# Sequence Variants of a Minibinder Against an Archaeal AraC Effector-Binding Domain

The target is an AraC effector-binding domain-containing protein from Archaea.

Target sequence: MVQLSISLSSLSSSDLLREPRFISFVQLYCGGTMEKIKVKKTKPMKVAYIEHVGPYDRIPWDEYMSRLFRWAKEHKVRPGFRGIGIYFDNPEQVSPEECRSEVAIQMKGDAQGSEGILVKELPEMEVATTRYKGPANQLGEIYRKIGGWMEENGYEWAGPSMEIYSRKPRVVKGEVIISITIQVPIKKK

Starting minibinder sequence: SMTKEELIEKFQRVVDEADRLEKRSNGDDDDIDELMKLFYIYVLLVRQILAMTDDFENRFRAR

In silico complex, binder last:
Amino acid sequence: MVQLSISLSSLSSSDLLREPRFISFVQLYCGGTMEKIKVKKTKPMKVAYIEHVGPYDRIPWDEYMSRLFRWAKEHKVRPGFRGIGIYFDNPEQVSPEECRSEVAIQMKGDAQGSEGILVKELPEMEVATTRYKGPANQLGEIYRKIGGWMEENGYEWAGPSMEIYSRKPRVVKGEVIISITIQVPIKKK
Amino acid sequence: SMTKEELIEKFQRVVDEADRLEKRSNGDDDDIDELMKLFYIYVLLVRQILAMTDDFENRFRAR
């Protein structure tokens, strides 16, 4: 797909300053964008997953995703277009070496788990959710904004946070722009 | 480990190939398998970029 940076590069500099969309594009690239946080009920989702214990920055995503997709193919389970990271612990409160996480893929259909791969259905949940589109190094700020929003609206955490990868990345002006959905199970205080 | 430029180039190739397959497949089972392989690769590339950032541990977690 042709990137927005190609579109911008075809405009003269004087035209760029007068173009309202140019201002919006520049702001988007400089800070990323985040949809307005909203509350919704999720649909139940079947997943195949691998449990992990250890620092979240050392989760062996390559190994786990490879095993999950191989398992799905070998057992004729149709994977969905959703990769999911599920994070149970706050590393400021639990030693990083003891932090629990899960690497999951959406599963279309049923199968029994095997070889360290488990299956479950993520239930219907009430979540605070947003979609983030931007550079990877601003993701921590997005979580801070979700936490602040929850405090302002009287919500507390009701389960592990989820990062959902369902959209391909894009390259804009030489930067990789990720698109992820963040879902935080919530309940009223 | 890959440089930023090498990673960007890989992302661009994955995005371009996925776009071609999406235009052709429109639900074909063989094309769906190829799109799943590309999806798997781009998730790993995104995770690699995330692992390279120094704000990784600022990410919000369940309490």
């Amino acid at each position: 797909m042709v990137q927005l940076s190609i579109s911008l590069s075809s405009l003269s500099s004087s035209d760029l300053l007068r173009e309202p969309r140019f201002i919006s594009f520049v702001q988007l690239y400089c800070g990323g964008t985040m949809e307005k946080i909203k509350v919704k009920k999720t649909k139940p989702m079947k997943v195949a997953y691998i449990e992990h214990v250890g620092p979240y920055d050392r989760i062996p995503w390559d190994e786990y995703m490879s095993r999950l997709f191989r398992w799905a193919k070998e057992h004729k389970v149709r994977p969905g277009f959703r990769g999911i990271g599920i994070y149970f612990d706050n590393p400021e409160q639990v030693s990083p070496e003891e932090c629990r996480s899960e690497v999951a893929i959406q599963m279309k259909g049923d199968a029994q788990g095997s070889e360290g791969i488990l299956v479950k259905e993520l239930p219907e949940m009430e979540v605070a959710t947003t979609r983030y589109k931007g550079p990877a190094n601003q993701l921590g700020e997005i979580y801070r904004k979700i936490g602040g929003w929850m405090e302002e609206n009287g919500y507390e955490w009701a389960g592990p946070s989820m990062e959902i990868y369902s959209r391909k990345p894009r390259v804009v002006k030489g930067e990789v722009i990720i698109s992820i959905t963040i879902q935080v199970p919530i309940k009223k205080k | 480990s890959m440089t930023k430029e090498e990673l960007i180039e890989k992302f661009q190739r994955v995005v371009d190939e996925a776009d071609r397959l999406e235009k052709r497949s429109n639900g074909d089972d063989d094309d769906i398998d190829e799109l799943m392989k590309l999806f798997y690769i781009y998730v790993l590339l995104v995770r690699q970029i995330l692992a390279m950032t120094d704000d990784f541990e600022n990410r919000f977690r369940a309490r």

All structures and binding outcomes described here are computed predictions, and none has been measured.

## 1. Variant D29→W/R47→Y

Grafting D29→W/R47→Y onto the starting design loosens its predicted grip on the target. Both edits replace a charged side chain in binder helix 2 with an aromatic one. Neither design can be placed on the target with confidence, so contacts cannot explain the result. The starting design remains the parent sequence, on which the next variant is built.

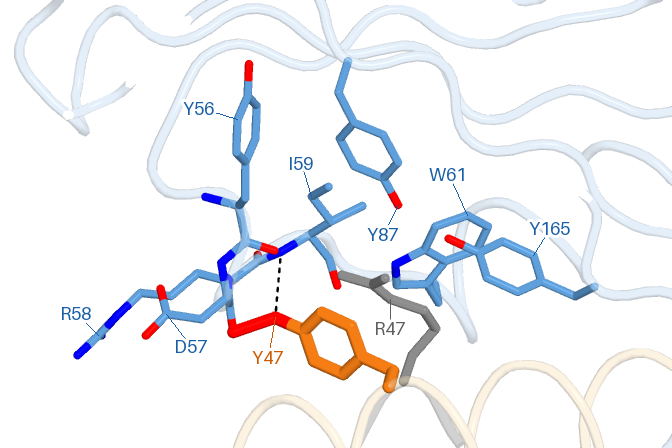
R47→Y near target W61, Y87 and Y165, with the old side chain in gray, the new one in orange and target residues in blue. In every panel, a dashed line is a polar contact in that particular model; the text goes by what most predictions agree on, which may be fewer bonds.

## 2. Variant R47→E

When R47→E is applied, binding is expected to strengthen greatly. The binder now takes a defined position, in which E47 lies against target W61 and Y165 and hydrogen bonds to the latter. A carboxylate is a good acceptor for a tyrosine hydroxyl, and the shorter side chain may fit this site better. Simple charge pairing does not explain the gain, since target E163 is nearby and also negative. This variant becomes the parent sequence.

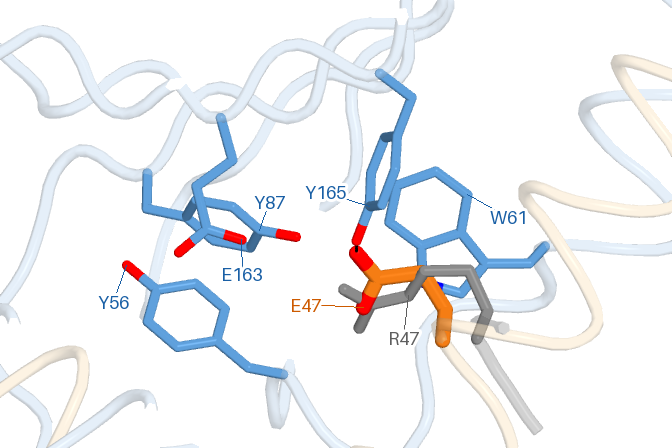
R47→E with target W61, Y87, E163 and Y165.

## 3. Variant F56→Y/R63→K

In the prediction, F56→Y/R63→K seems to hurt binding. In binder helix 3, the new tyrosine still rests on target Y56 and D57 and adds a hydrogen bond to the backbone of target Y56. At the binder's C-terminus, lysine keeps contact with target D89, W157 and S161 and reaches Y87 and F88, but loses the hydrogen bonds to N90 and the D89 backbone. Those losses may outweigh the gains, although the two edits cannot be separated. Neither is kept.

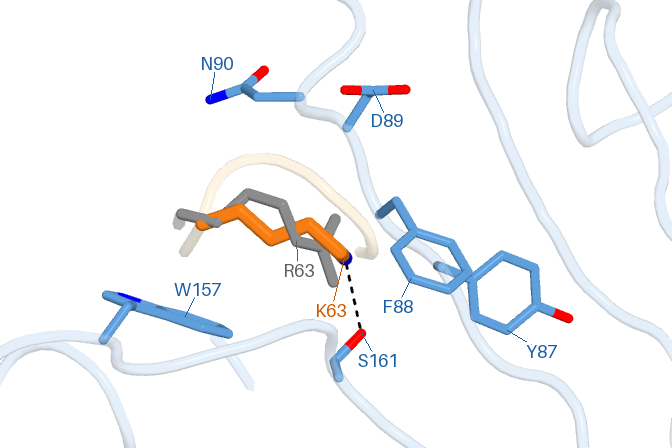
R63→K with target Y87, D89, N90, W157 and S161.

## 4. Variant Y42→M

The binder with Y42→M is a much stronger predicted hit than the parent sequence. Both residues sit in helix 2 against target K168 and P169, so the differences in contact lie elsewhere. Binder Y40 gains packing with target F69 and G83, and binder L44 with target M65, while a few other contacts lapse. A slimmer, flexible methionine plausibly lets the helix settle closer to this hydrophobic surface. The edit is carried forward.

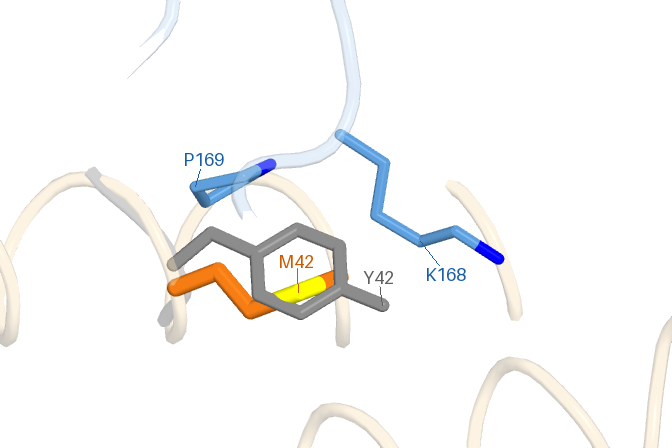
Y42→M beside target K168 and P169.

## 5. Variant Q12→F

As long as Q12→F is included, the binder is predicted to fall far short of the parent sequence. Q12, in binder helix 1, rests against target V171, whereas the variant has no reliably modelled position on the target. A ring might seem a natural partner for valine, but it may be too bulky here. Without new contacts to inspect, that remains conjecture. Q12 is retained.

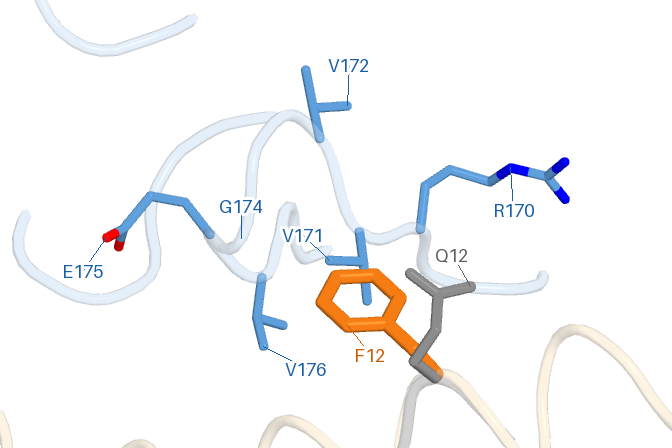
Q12→F, with the variant laid onto the earlier design's pose, near target V171, V172 and V176.

## 6. Variant L44→E

Introducing L44→E into the parent sequence sharply loosens its modelled grip. L44, in binder helix 2, nestles against target W61, D62 and M65. Glutamate gives up M65 and brings a negative charge close to D62, and binder Y40 also loses its hydrogen bond to the backbone of target R82. Repulsion and the cost of removing water from a carboxylate probably both contribute. The leucine stays.

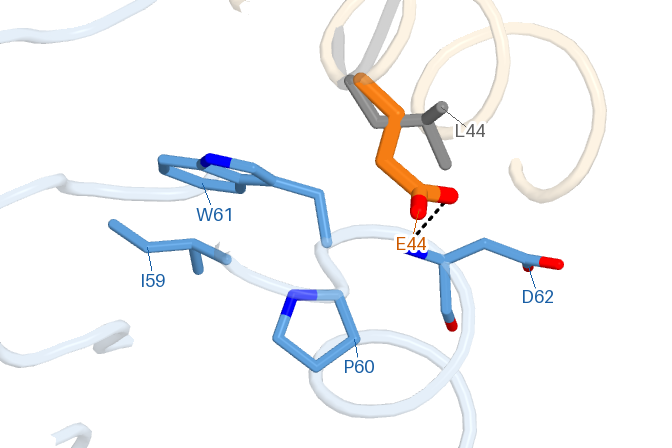
L44→E, with the old binder laid onto the new pose, beside target W61 and D62.

## 7. Variant F39→W

When F39→W is applied, contact with the target is predicted to weaken. In binder helix 2, F39 touches target F81, Y165 and S166. Tryptophan keeps F81 and hydrogen bonds to its backbone, but trades Y165 and S166 for R167 and K168. The added bond apparently does not repay the loss of the smaller ring's fit, and the edit is dropped.

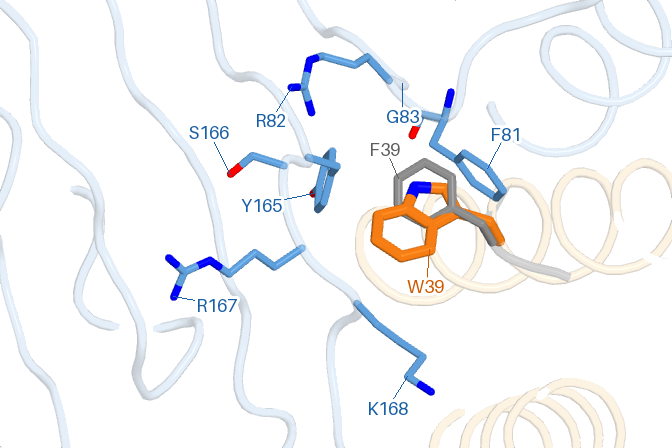
F39→W with target F81, Y165, S166, R167 and K168.

## 8. Variant F11→L/M36→L

The pair F11→L/M36→L seems to help computed binding. In binder helix 1, L11 meets the same target residues as the phenylalanine: P169, V171 and V176. In helix 2, L36 stays on the target loop from P79 to F81 and exchanges F69 for R78. Binder I8, V15 and D29 gain packing with target V171, P169 and R78, respectively. Both helices may therefore seat more closely, though neither edit can be credited alone. Both enter the parent sequence.

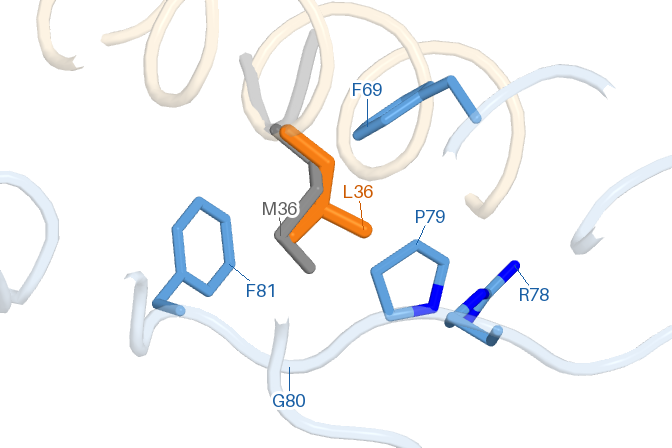
M36→L with target F69 and the R78 to F81 segment.

## 9. Variant D33→A

The binder with D33→A is predicted to be comparable to the parent sequence. In binder helix 2, D33 forms a salt bridge with target R78, while alanine only grazes target F69. The bridge seems to add little, perhaps because water competes well for both charges. The parent sequence is unchanged.

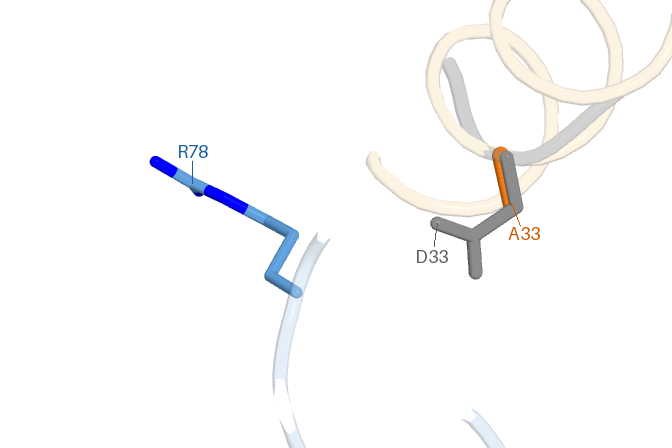
D33→A beside target R78.

## 10. Variant E22→L

With E22→L included, predicted binding tracks the parent sequence closely. The edit removes a salt bridge between binder helix 1 and target K168, leaving only a glancing contact, and binder D19 loses its bridge to target R170 as well. These ion pairs also appear dispensable, but leucine brings no advantage and is not adopted.

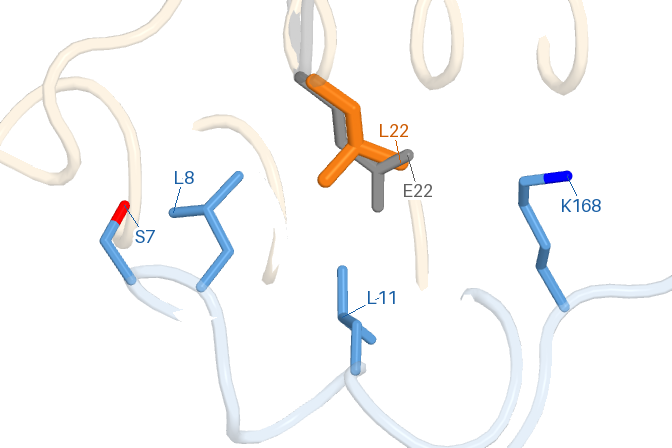
E22→L with target S7, L8, L11 and K168.

## 11. Variant I32→V

Grafting I32→V onto the parent sequence leaves its modelled grip essentially unchanged. In binder helix 2, isoleucine just brushes target R78 and F81, and valine rests against R78. Removing one carbon from so marginal a contact presumably alters little buried surface. I32 is retained.

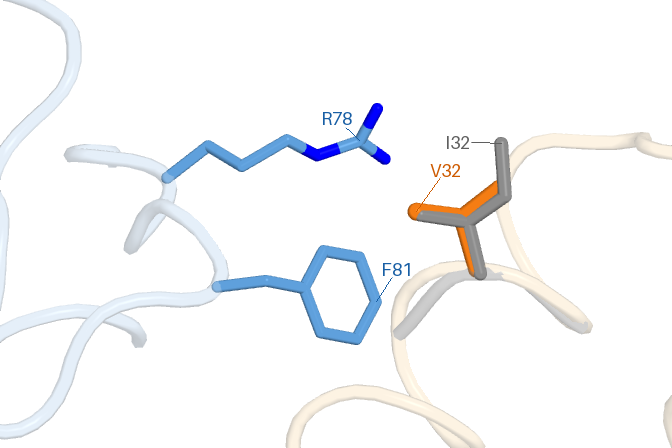
I32→V near target R78 and F81.

## 12. Variant V15→W

When V15→W is applied, binding is expected to persist at about the same strength. V15, in binder helix 1, lies on target P169 and R170. Tryptophan instead leans on K168 and hydrogen bonds to the P169 backbone, while binder D19 loses its salt bridges to target K168 and R170. Gains and losses may cancel, or both may be small. The edit is not carried forward.

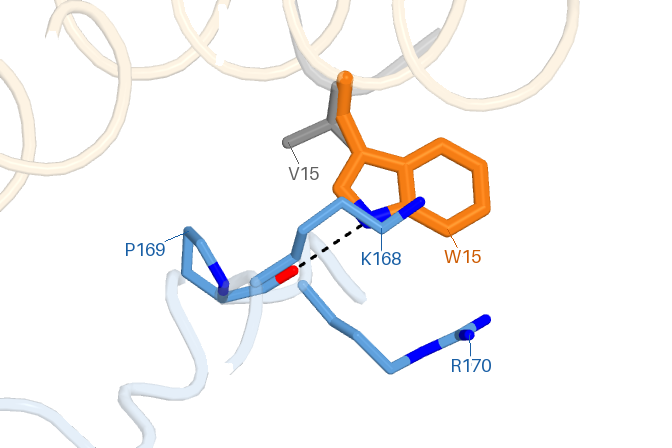
V15→W with target K168, P169 and R170.

## 13. Variant R63→Q

The edit R63→Q seems neutral for predicted binding. The binder's terminal glutamine keeps the packing against target W157 and the hydrogen bond from its own backbone to target N90. It loses the bond to target S161 and gains one to the backbone of target Y87. A positive side chain thus appears unnecessary here. The weaker variant 3 lacks the N90 bond, which hints at a role for it, although that variant carries a second edit. R63 stays.

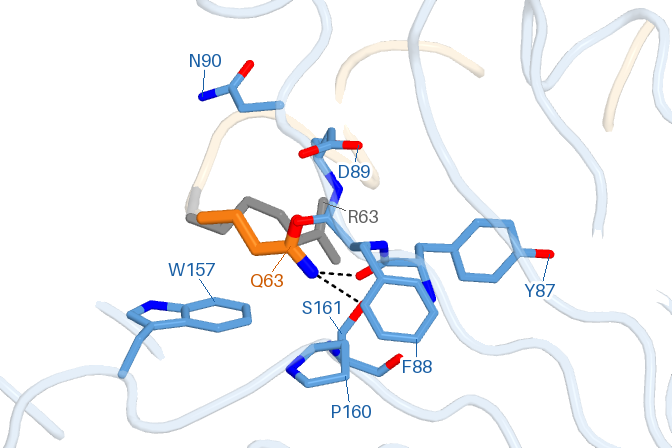
R63→Q with target Y87, N90, W157 and S161.

## 14. Variant L36→K/E47→R

The binder with L36→K/E47→R is a far weaker predicted hit than the parent sequence. In binder helix 2, K36 hydrogen bonds to the backbone of target P79 but places a positive charge beside target R78, which loses its salt bridge with binder D29. Binder R47 looks well accommodated, hydrogen bonding to target Y87 and Y165 and pairing with E163. The contacts suggest repulsion at position 36, yet variant 2 shows arginine faring much worse than glutamate at position 47. Either edit or both may be responsible, and neither is kept.

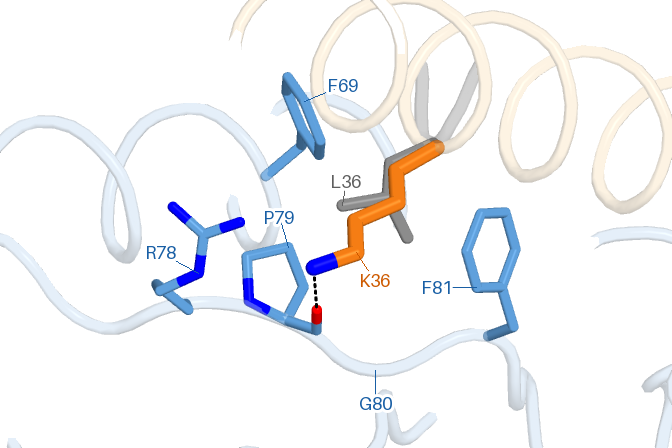
L36→K with target R78, P79, G80 and F81.

## 15. Variant D19→Q

With D19→Q in place, the binder is expected to keep pace with the parent sequence. D19, in binder helix 1, forms salt bridges with target K168 and R170, whereas glutamine scarcely reaches K168. As in variants 10 and 12, charge pairing along this stretch of the target seems to matter little. The parent sequence stands.

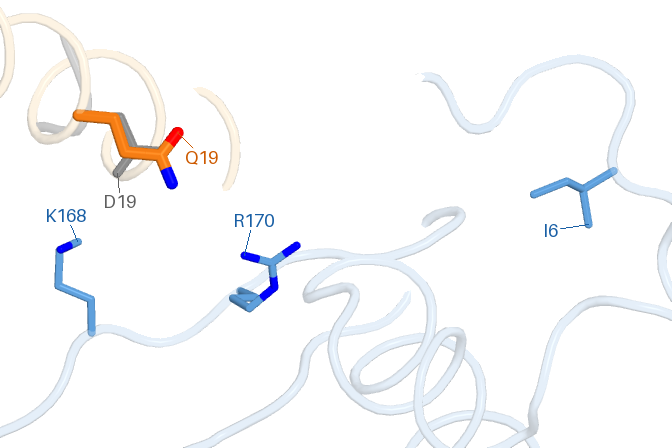
D19→Q with target I6, K168 and R170.

## 16. Variant D33→W

Adding D33→W to the parent sequence leaves its predicted grip much as it is. In place of the salt bridge from binder helix 2 to target R78, tryptophan spreads over target F69, A72, K73, R78 and P79. Meanwhile, binder Y40 loses its packing and hydrogen bond with target R82, which may offset the broader contact. The edit is not adopted.

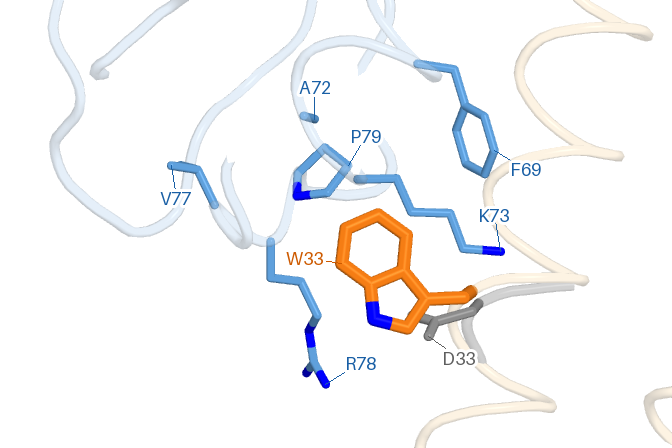
D33→W with target F69, A72, K73, R78 and P79.

## The Best Design and What the Predictions Favor

The best design is variant 8, which carries F11→L/M36→L/Y42→M/R47→E relative to the start. It is predicted to bind far better than the starting design, with a confidently modelled interface.

Final sequence: SMTKEELIEKLQRVVDEADRLEKRSNGDDDDIDELLKLFYIMVLLVEQILAMTDDFENRFRAR

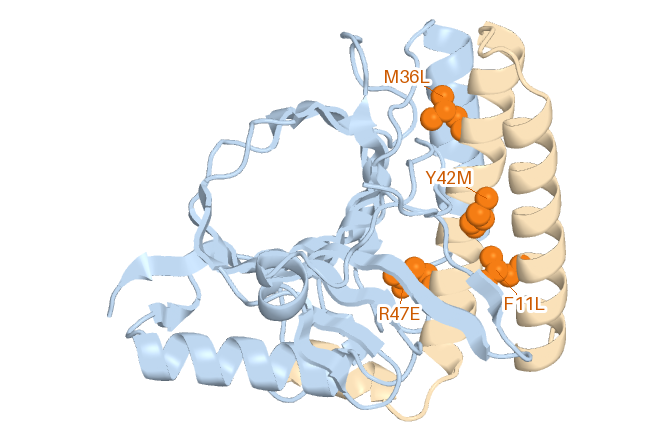
The final complex, with the target in pale blue, the binder in pale orange and the side chains that differ from the start as orange spheres.

The predictions favor an interface built around binder helix 2. The clearest single gains come from glutamate at position 47, hydrogen bonded to target Y165, and from methionine in place of tyrosine at 42, against target K168 and P169. Around them, binder L44 covers target W61 and M65, binder F39 spans target F81 and Y165, and leucines at 11 and 36 are favored as a pair. Binder Y40, R59 and F60 also make extensive contacts, although no variant edits them.

The salt bridges of binder D19, E22 and D33 can each be removed at little predicted cost. Tryptophan at binder position 15 or 33 brings no net gain, while 32 accepts valine and 63 glutamine.

The predictions disfavor a negative charge at binder position 44, phenylalanine at 12, tryptophan at 39 and arginine at 47. Lysine at 36 is also suspect, though it is tested only in combination. Overall, they favor closely fitting hydrophobic side chains of moderate size, together with E47, over added aromatic bulk.